The target is a bacterial Lin0512 family protein: MKQVMFVELGMGVDLHGQDVTKAAVRAVRNAIERNSMPGMRALVDGDTSRMQVRVHLAVPADADQLDVEAVRAVFPYGQVSVQVGPGGMLAPSGIFLADKNDRNEMIYVVNAAIEVGV

The starting antibody Fv, numbered sequentially along each chain, is: VH: EVQLVESGGGLVQPGGSLRLSCAASGFKLSSSAMNWVRQAPGKGLEWVGEIRTRYKKYTTHYAESVKGRFTISRDDSKNSLYLQMNSLKTEDTAVYYCARLVRYRVLDPELDEKLDPWGQGTTVTVSS VL: DIVMTQTPLSLSVTPGQPASISCKSSQSLEDGFGDIFLNWVLQKPGQSPQRLIYEVSNRASGVPDRFSGSGSGTDFTLKISRVEAEDVGVYYCMQFNDLLTFGQGTKLEIK

Predicted structure:
Amino acid sequence: MKQVMFVELGMGVDLHGQDVTKAAVRAVRNAIERNSMPGMRALVDGDTSRMQVRVHLAVPADADQLDVEAVRAVFPYGQVSVQVGPGGMLAPSGIFLADKNDRNEMIYVVNAAIEVGV
Amino acid sequence: EVQLVESGGGLVQPGGSLRLSCAASGFKLSSSAMNWVRQAPGKGLEWVGEIRTRYKKYTTHYAESVKGRFTISRDDSKNSLYLQMNSLKTEDTAVYYCARLVRYRVLDPELDEKLDPWGQGTTVTVSS
Amino acid sequence: DIVMTQTPLSLSVTPGQPASISCKSSQSLEDGFGDIFLNWVLQKPGQSPQRLIYEVSNRASGVPDRFSGSGSGTDFTLKISRVEAEDVGVYYCMQFNDLLTFGQGTKLEIK
């Protein structure tokens, strides 16, 4: 990516069931859904396929369970690169809910940083 | 522990059919695109095909050598991947592996041994 | 499809000597972000493939530091600084930036 135009930050959680993909998708959606990117269309000369998106995910557990295609599917256009590293948080929920498919009493918190540019 | 276990191999005559299974454990199969890879006796590794996740609408792609004869499917509720092989030829004789490959950069070195596992394979022999 | 070409196809090496294996792709594996999904695997006699190197240059867990990977664009190299008897087997490069493809394999033997 030659030039970063936007950096968007997001956080996503999965309260029960410890689903890292749900938390990651929510983090990415949280990051992008609050923003307008004026000028990006002019910068890519109307060709949104030239837009480059780098997604940085900080994941507290089960990163090997992440469905990267789910993360990519959040973006309607552009080229998408995904990086996955340690971070986020395991936060205690204080309860085990078997009917929510809990495997433990932890809330999964995923952070996302999204670079958008050319 | 992440594991892939292939099964369903055996001896079959040319023109016959066989269905291979790949059982995944230690991860949700639904989270990954999956591949079939084969190795003929004394030969190298050869890609057979792939199947994507629901987020890519389970799209499949096949090597030209098997296109139209082989069908990849998955049952995420059973954590299983399948290869239906029809109109088998002697050149389809091989050990068949299922493989998981992730297309994101891994920044956690403790994660790497859980990614991209290989099973022991299942042997298919096509012979009269 | 991206064709992967390995050279040499076989090596016979005296223990303690270095070895080098080349892998060339028919088109650049770089995607504008610098992400290169190129792995090296070793298949020891009678075994399934095992991952040695991921993302060009990262050693998989448990792989000795005498193994190193490098490269970019279309040219990739696996080096073994001092070959040991346990290194015998067939080495494959493989890419999955697009549909998965393998090199032809390089058989390493002890002389």

All structures here are computed, and every outcome comes from comparing predicted interfaces rather than from measurement.

What does heavy R105->G/L115->F do, given that heavy R105 forms backbone hydrogen bonds with target V82 and V84 and rests on Q83, while heavy L115 touches target D64?

The variant is predicted to bind much more weakly than the start, and it cannot be placed reliably on the target. Glycine may loosen the paired backbone, or phenylalanine may crowd target D64.

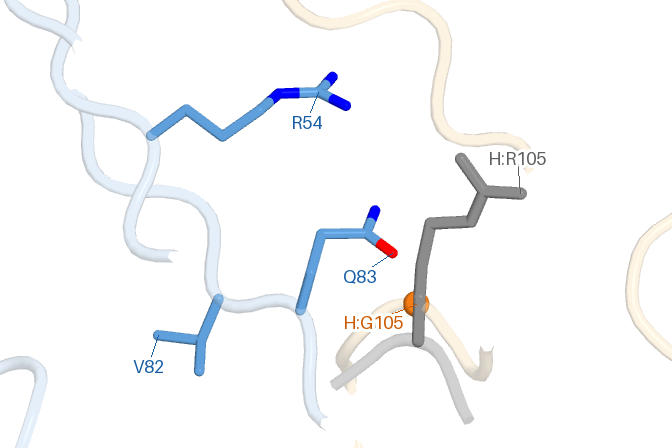
Heavy R105->G near target R54, V82 and Q83, with the old side chain gray, the new orange and target residues blue. Only one of the repeated predictions is pictured each time, with dashes for its possible hydrogen bonds; some don't hold up in repeat predictions, and the text doesn't count them.

How does heavy K56->N/V106->F with light F33->T fare? Heavy K56 touches target E69, heavy V106 grazes target V84, and light F33 covers target strand residues Q52 to R54 and Q79 to S81.

It comes out far behind in the prediction, with no dependable binding geometry. Threonine probably cannot cover what the ring does, though the other replacements may contribute.

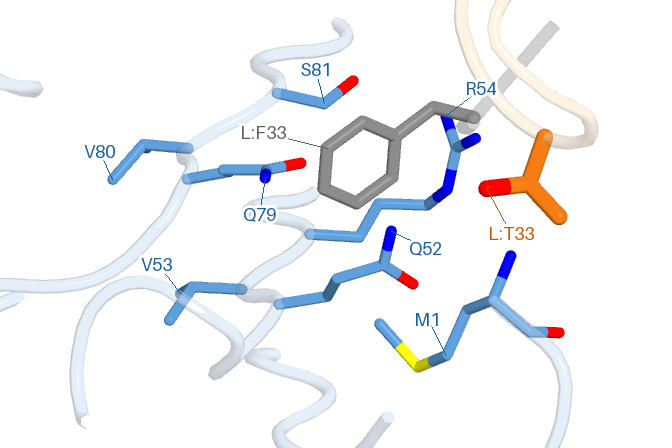
Light F33->T, overlaid on the earlier pose, near target Q52 to R54 and Q79 to S81.

What about heavy R100->Y/Y104->E/R105->S? Heavy R100 hydrogen-bonds to the target D64 backbone, heavy Y104 lies against target V68, V82 and V84, and heavy R105 pairs with the target strand.

Predicted binding is much weaker, and the contacts are uncertain. Putting a charged glutamate against valines is one plausible cost.

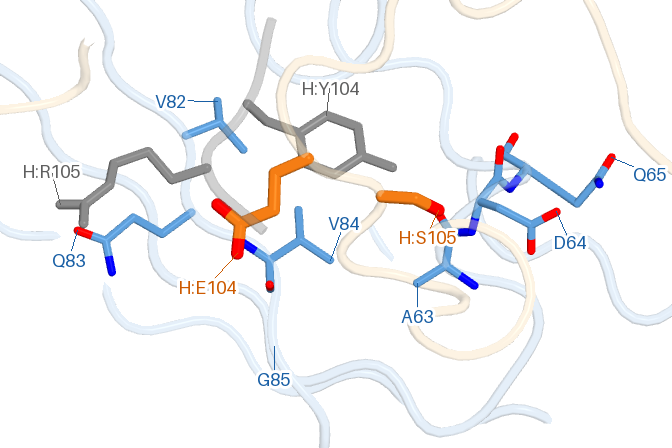
Heavy Y104->E/R105->S, overlaid on the earlier pose, near target A63, V82 and V84.

Does heavy S31->V/D112->E matter? Heavy S31 hydrogen-bonds to the target Q65 backbone and touches D67, while heavy D112 has no lasting contact.

This variant comes out ahead in the prediction and becomes the running best. Heavy V31 sits against target Q65 and D67, heavy L111 gains target V84, and heavy Y104 loses its hydrogen bond to target A63. Valine's packing may repay the lost hydroxyl, but its effect is not isolated.

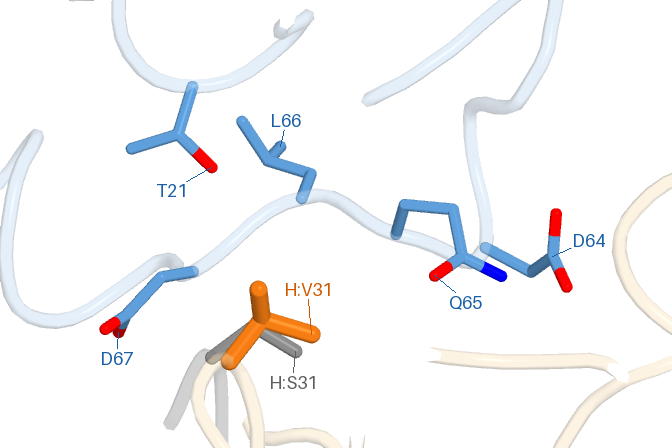
Heavy S31->V near target Q65, L66 and D67.

What follows from heavy L111->V/D116->G, where the leucine touches target A63, D64 and V84 and the aspartate has no regular target partner?

The variant is predicted to bind more tightly, so both replacements carry forward. Heavy V111 keeps target A63 and D64, heavy L107 gains target G85, and heavy D108 leaves target P86. A smaller side chain and a flexible glycine may let CDR-H3 settle better.

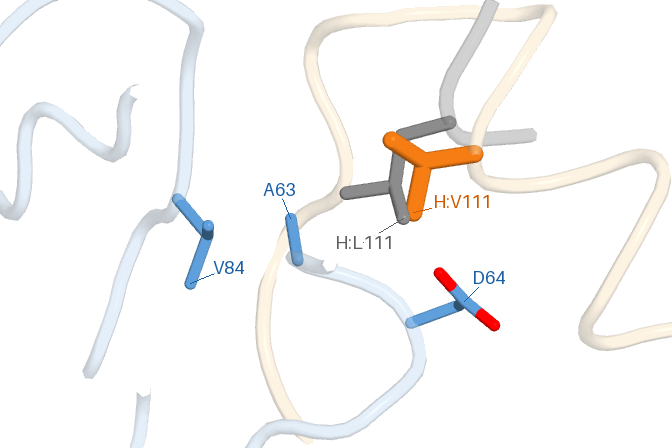
Heavy L111->V near target A63, D64 and V84.

And heavy V31->T/V111->L/L115->N? Heavy V31 meets target Q65 and D67, heavy V111 meets target A63 and D64, and heavy L115 also meets target D64.

The prediction puts it far behind the running best. Heavy T31 shifts to target L66 and D67, and heavy L111 regains target V84, but heavy N115 only brushes target D64 and heavy T53 loses target D67. The more polar side chains may unsettle packing along this helical stretch.

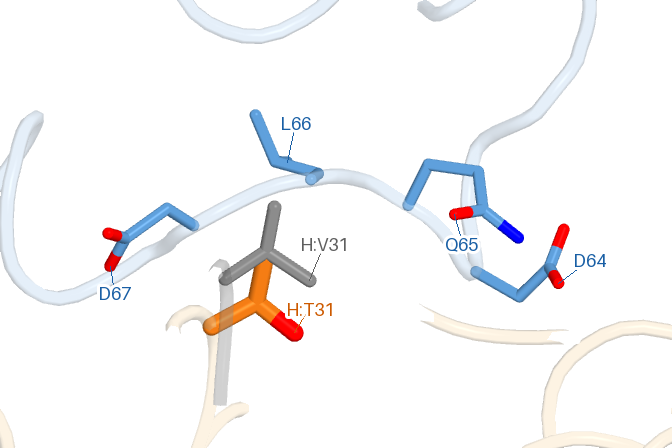
Heavy V31->T near target Q65, L66 and D67.

What happens with heavy Y55->W/V111->T, where the tyrosine rests on target D67, E69 and A70 and the valine on target A63 and D64?

Predicted binding is about level, and the running best stays. Heavy W55 hydrogen-bonds to target D67 and reaches A73, while heavy T53 loses target D67, so gains and losses may cancel. Heavy T111, shaped like valine, keeps the same neighbors.

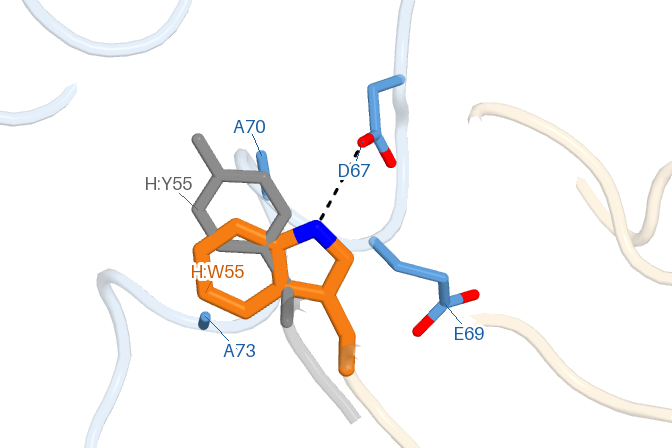
Heavy Y55->W near target D67, E69, A70 and A73.

How does heavy R52->K/T53->Y/V111->Y compare? Heavy R52 forms a salt bridge with target E69, heavy T53 hydrogen-bonds to target D67 and E69, and heavy V111 touches target A63 and D64.

It is predicted to bind far more weakly. Heavy K52 loses contact, heavy Y53 holds target E69 but not D67, and heavy Y111 trades target D64 for V84. The rings may be too bulky where small branched residues fit.

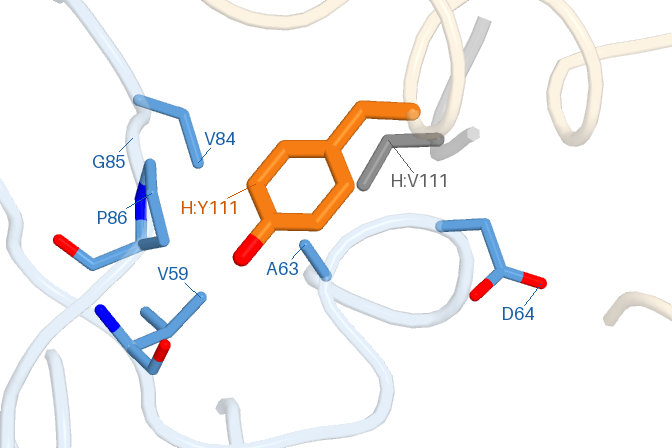
Heavy V111->Y near target A63, D64 and V84.

What if heavy R105->E/L115->I replaces the arginine paired with target V82 and V84 and the leucine beside target D64?

The variant falls far behind in the prediction, without a trustworthy placement. Glutamate could make the same backbone bonds, so its charge or isoleucine's branching may be responsible.

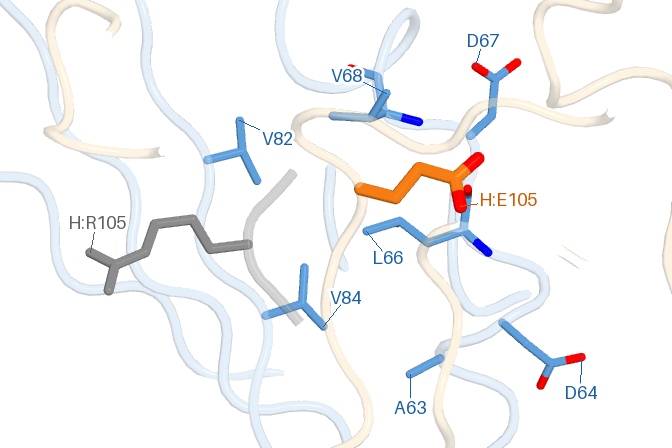
Heavy R105->E, overlaid on the earlier pose, with target D64, V68, V82 and V84.

What comes of heavy R103->G/L107->F? The heavy R103 backbone hydrogen-bonds to target R72, and heavy L107 lies along target Q83 to G85, pairing backbones with V84.

Much weaker binding is predicted. Heavy G103 keeps its bond, but heavy F107 retains only target Q83. The ring probably fits poorly and disrupts the strand pairing, although glycine could also loosen the loop.

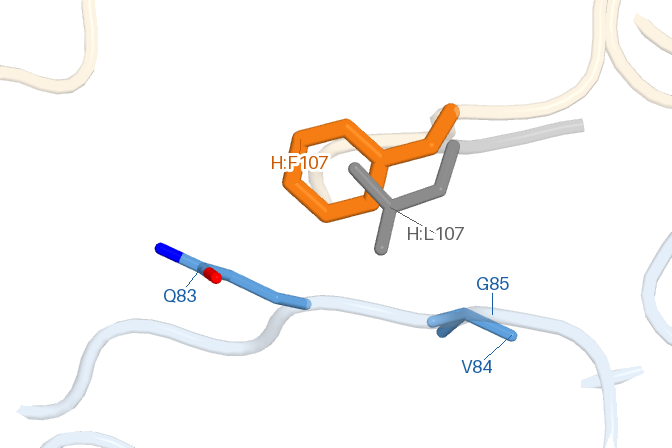
Heavy L107->F near target Q83, V84 and G85.

How about heavy R105->G with light F33->H, changing the residue paired with target V82 and V84 and the ring spread across target M1, Q52 to R54 and Q79 to S81?

This comes out far behind in the prediction and finds no clear docking position. Histidine is smaller and more polar than phenylalanine, but the glycine is also suspect, having appeared in an earlier losing variant.

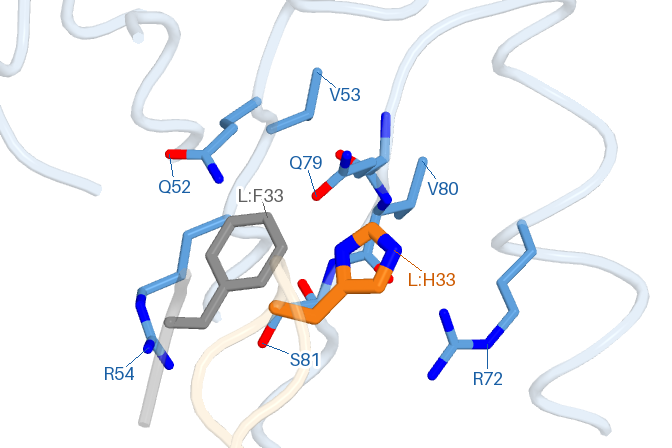
Light F33->H, overlaid on the earlier pose, near target V53, R54 and V80.

What is the effect of heavy V111->N/K114->Y with light G34->W? Both heavy residues touch target D64, and light G34 skims target R54.

The variant is predicted to bind much more weakly, with unresolved contacts. Tryptophan may not fit in glycine's place, and removing lysine takes a positive charge away from acidic target D64.

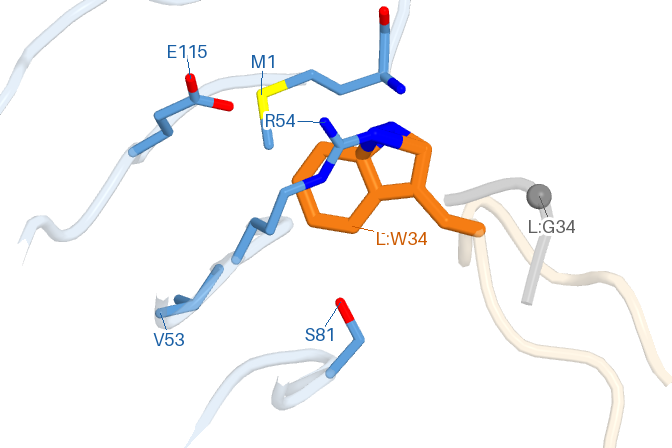
Light G34->W near target M1, R54 and S81.

Where does heavy V31->K/R105->L with light F33->S land? Heavy V31 contacts target Q65 and D67, heavy R105 follows target V82 to V84, and light F33 covers the strands around target V53 and V80.

It lands far behind in the prediction, too uncertainly placed to read contacts. Little serine would probably leave the strand surface uncovered, though any of these replacements could hurt.

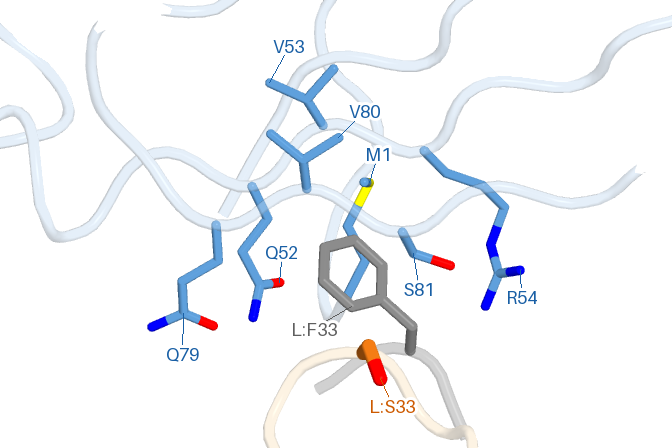
Light F33->S, overlaid on the earlier pose, near target M1, V53 and V80.

What about heavy R100->G/L115->I with light F33->L, which changes residues touching target D64 along with that same strand-covering ring?

Predicted binding is far weaker, and no reliable arrangement emerges. Leucine is hydrophobic but lacks a flat face, and glycine cannot supply arginine's hydrogen bond to the target D64 backbone. Either could matter.

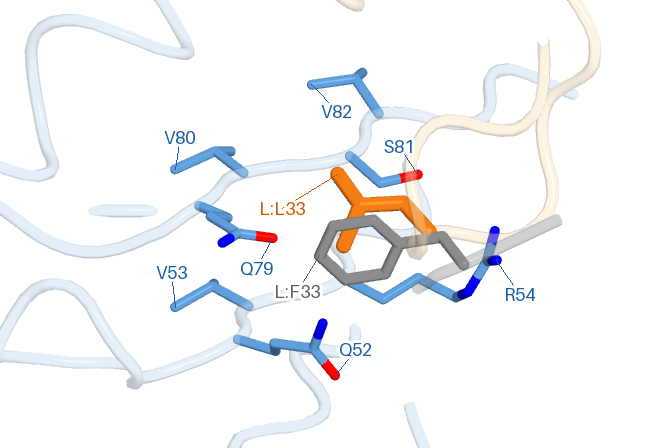
Light F33->L, overlaid on the earlier pose, near target R54, V80 and S81.

How does heavy F27->Y/Y104->I/R105->Q do? Heavy F27 grazes target Q65, heavy Y104 meets target V68, V82 and V84 and here again bonds to A63, and heavy R105 pairs with the target strand.

It comes out behind in the prediction. Heavy Y27 stays peripheral, heavy I104 keeps the valines without the hydrogen bond, and heavy Q105 keeps the pairing while adding hydrogen bonds to target R54 and Q83. However, heavy L107 loses its packing against target V84 and light F33 its bond to target R54, which may outweigh the additions.

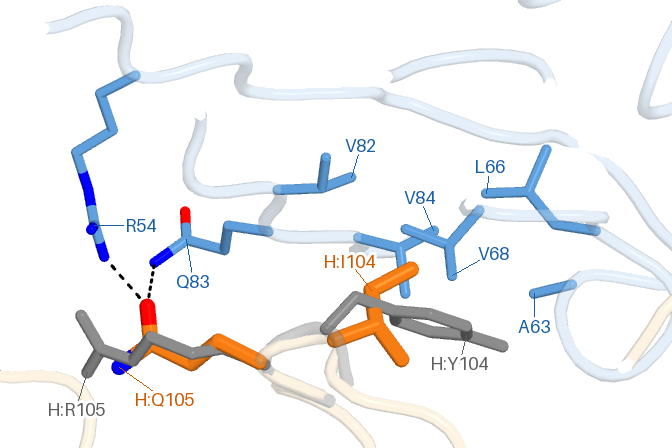
Heavy Y104->I/R105->Q near target R54, V68, V82, Q83 and V84.

What does heavy R52->N/Y55->H/E113->K bring? Heavy R52 makes the salt bridge to target E69, heavy Y55 rests on target D67, E69 and A70, and heavy E113 has no consistent contact.

The variant is predicted to bind more tightly and becomes the running best. Yet heavy N52 loses contact, heavy H55 keeps only target E69 and A70, and heavy T53 loses hydrogen bonds. The contacts do not explain the gain, though lysine in place of glutamate might suit the acidic target surface from a distance.

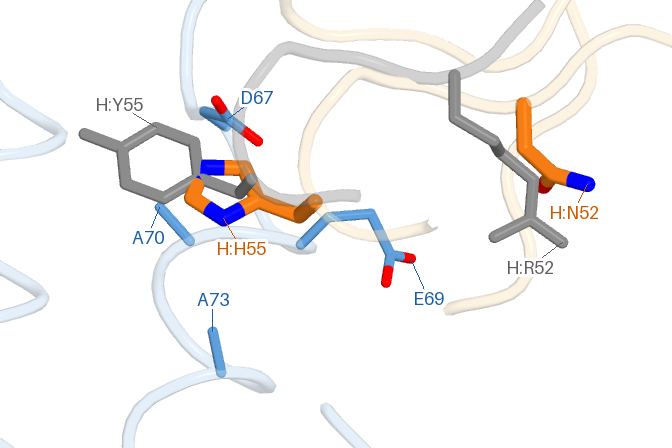
Heavy R52->N/Y55->H near target D67, E69, A70 and A73.

And heavy R105->D with light F33->N? Heavy R105 pairs with target V82 and V84, close to the like charge of target R54, while light F33 still covers the strands.

The prediction leaves it far behind, with no credible docked structure. Any relief of charge repulsion may be outweighed by losing the ring or by aspartate's poor fit to strand geometry.

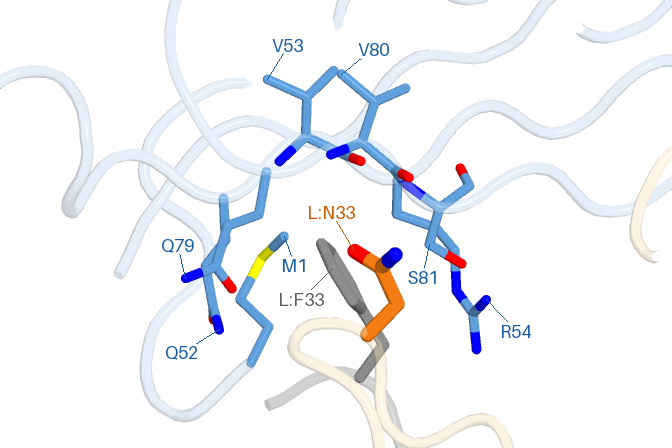
Light F33->N, overlaid on the earlier pose, near target V53, R54 and S81.

Which design is best overall?

The one carrying heavy S31->V/R52->N/Y55->H/L111->V/D112->E/E113->K/D116->G is predicted to bind much more tightly than the start, with a confidently modelled interface: VH: EVQLVESGGGLVQPGGSLRLSCAASGFKLSVSAMNWVRQAPGKGLEWVGEINTRHKKYTTHYAESVKGRFTISRDDSKNSLYLQMNSLKTEDTAVYYCARLVRYRVLDPEVEKKLGPWGQGTTVTVSS VL: DIVMTQTPLSLSVTPGQPASISCKSSQSLEDGFGDIFLNWVLQKPGQSPQRLIYEVSNRASGVPDRFSGSGSGTDFTLKISRVEAEDVGVYYCMQFNDLLTFGQGTKLEIK

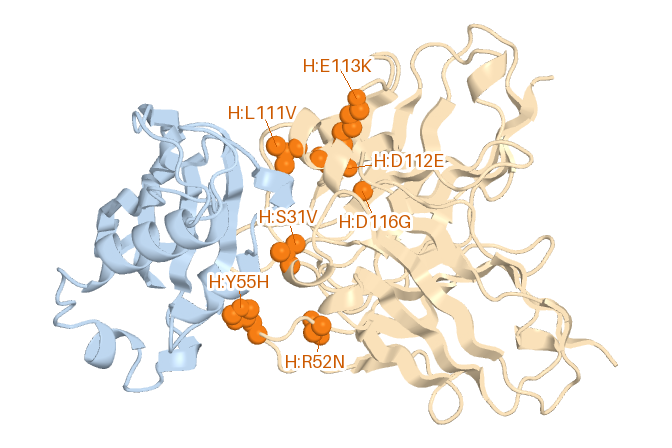
The final complex, with the target pale blue, the binder pale orange and side chains that differ from the start as orange spheres.

What, then, does this target want from a binder?

The predictions favor a CDR-H3 that pairs its backbone with target V82 and V84 through heavy R105 and L107, sets heavy Y104 against the target valines, and surrounds target D64 with heavy R100, K114 and L115. They also favor a flat hydrophobic ring, light F33, across the target strands. Every variant replacing heavy R105 or light F33 falls behind, although neither is ever changed alone.

Beside target A63 to D67, the predictions lean toward compact branched side chains, namely valine at heavy 31 and valine or threonine at heavy 111. Heavy 55 accepts several aromatic rings against target E69 and A70, and the salt bridge from heavy 52 appears dispensable. Judging from combined replacements, the things to avoid are bulky rings at heavy 53, 107 and 111 or light 34, a charge against the target valines, and smaller or polar substitutes for light F33.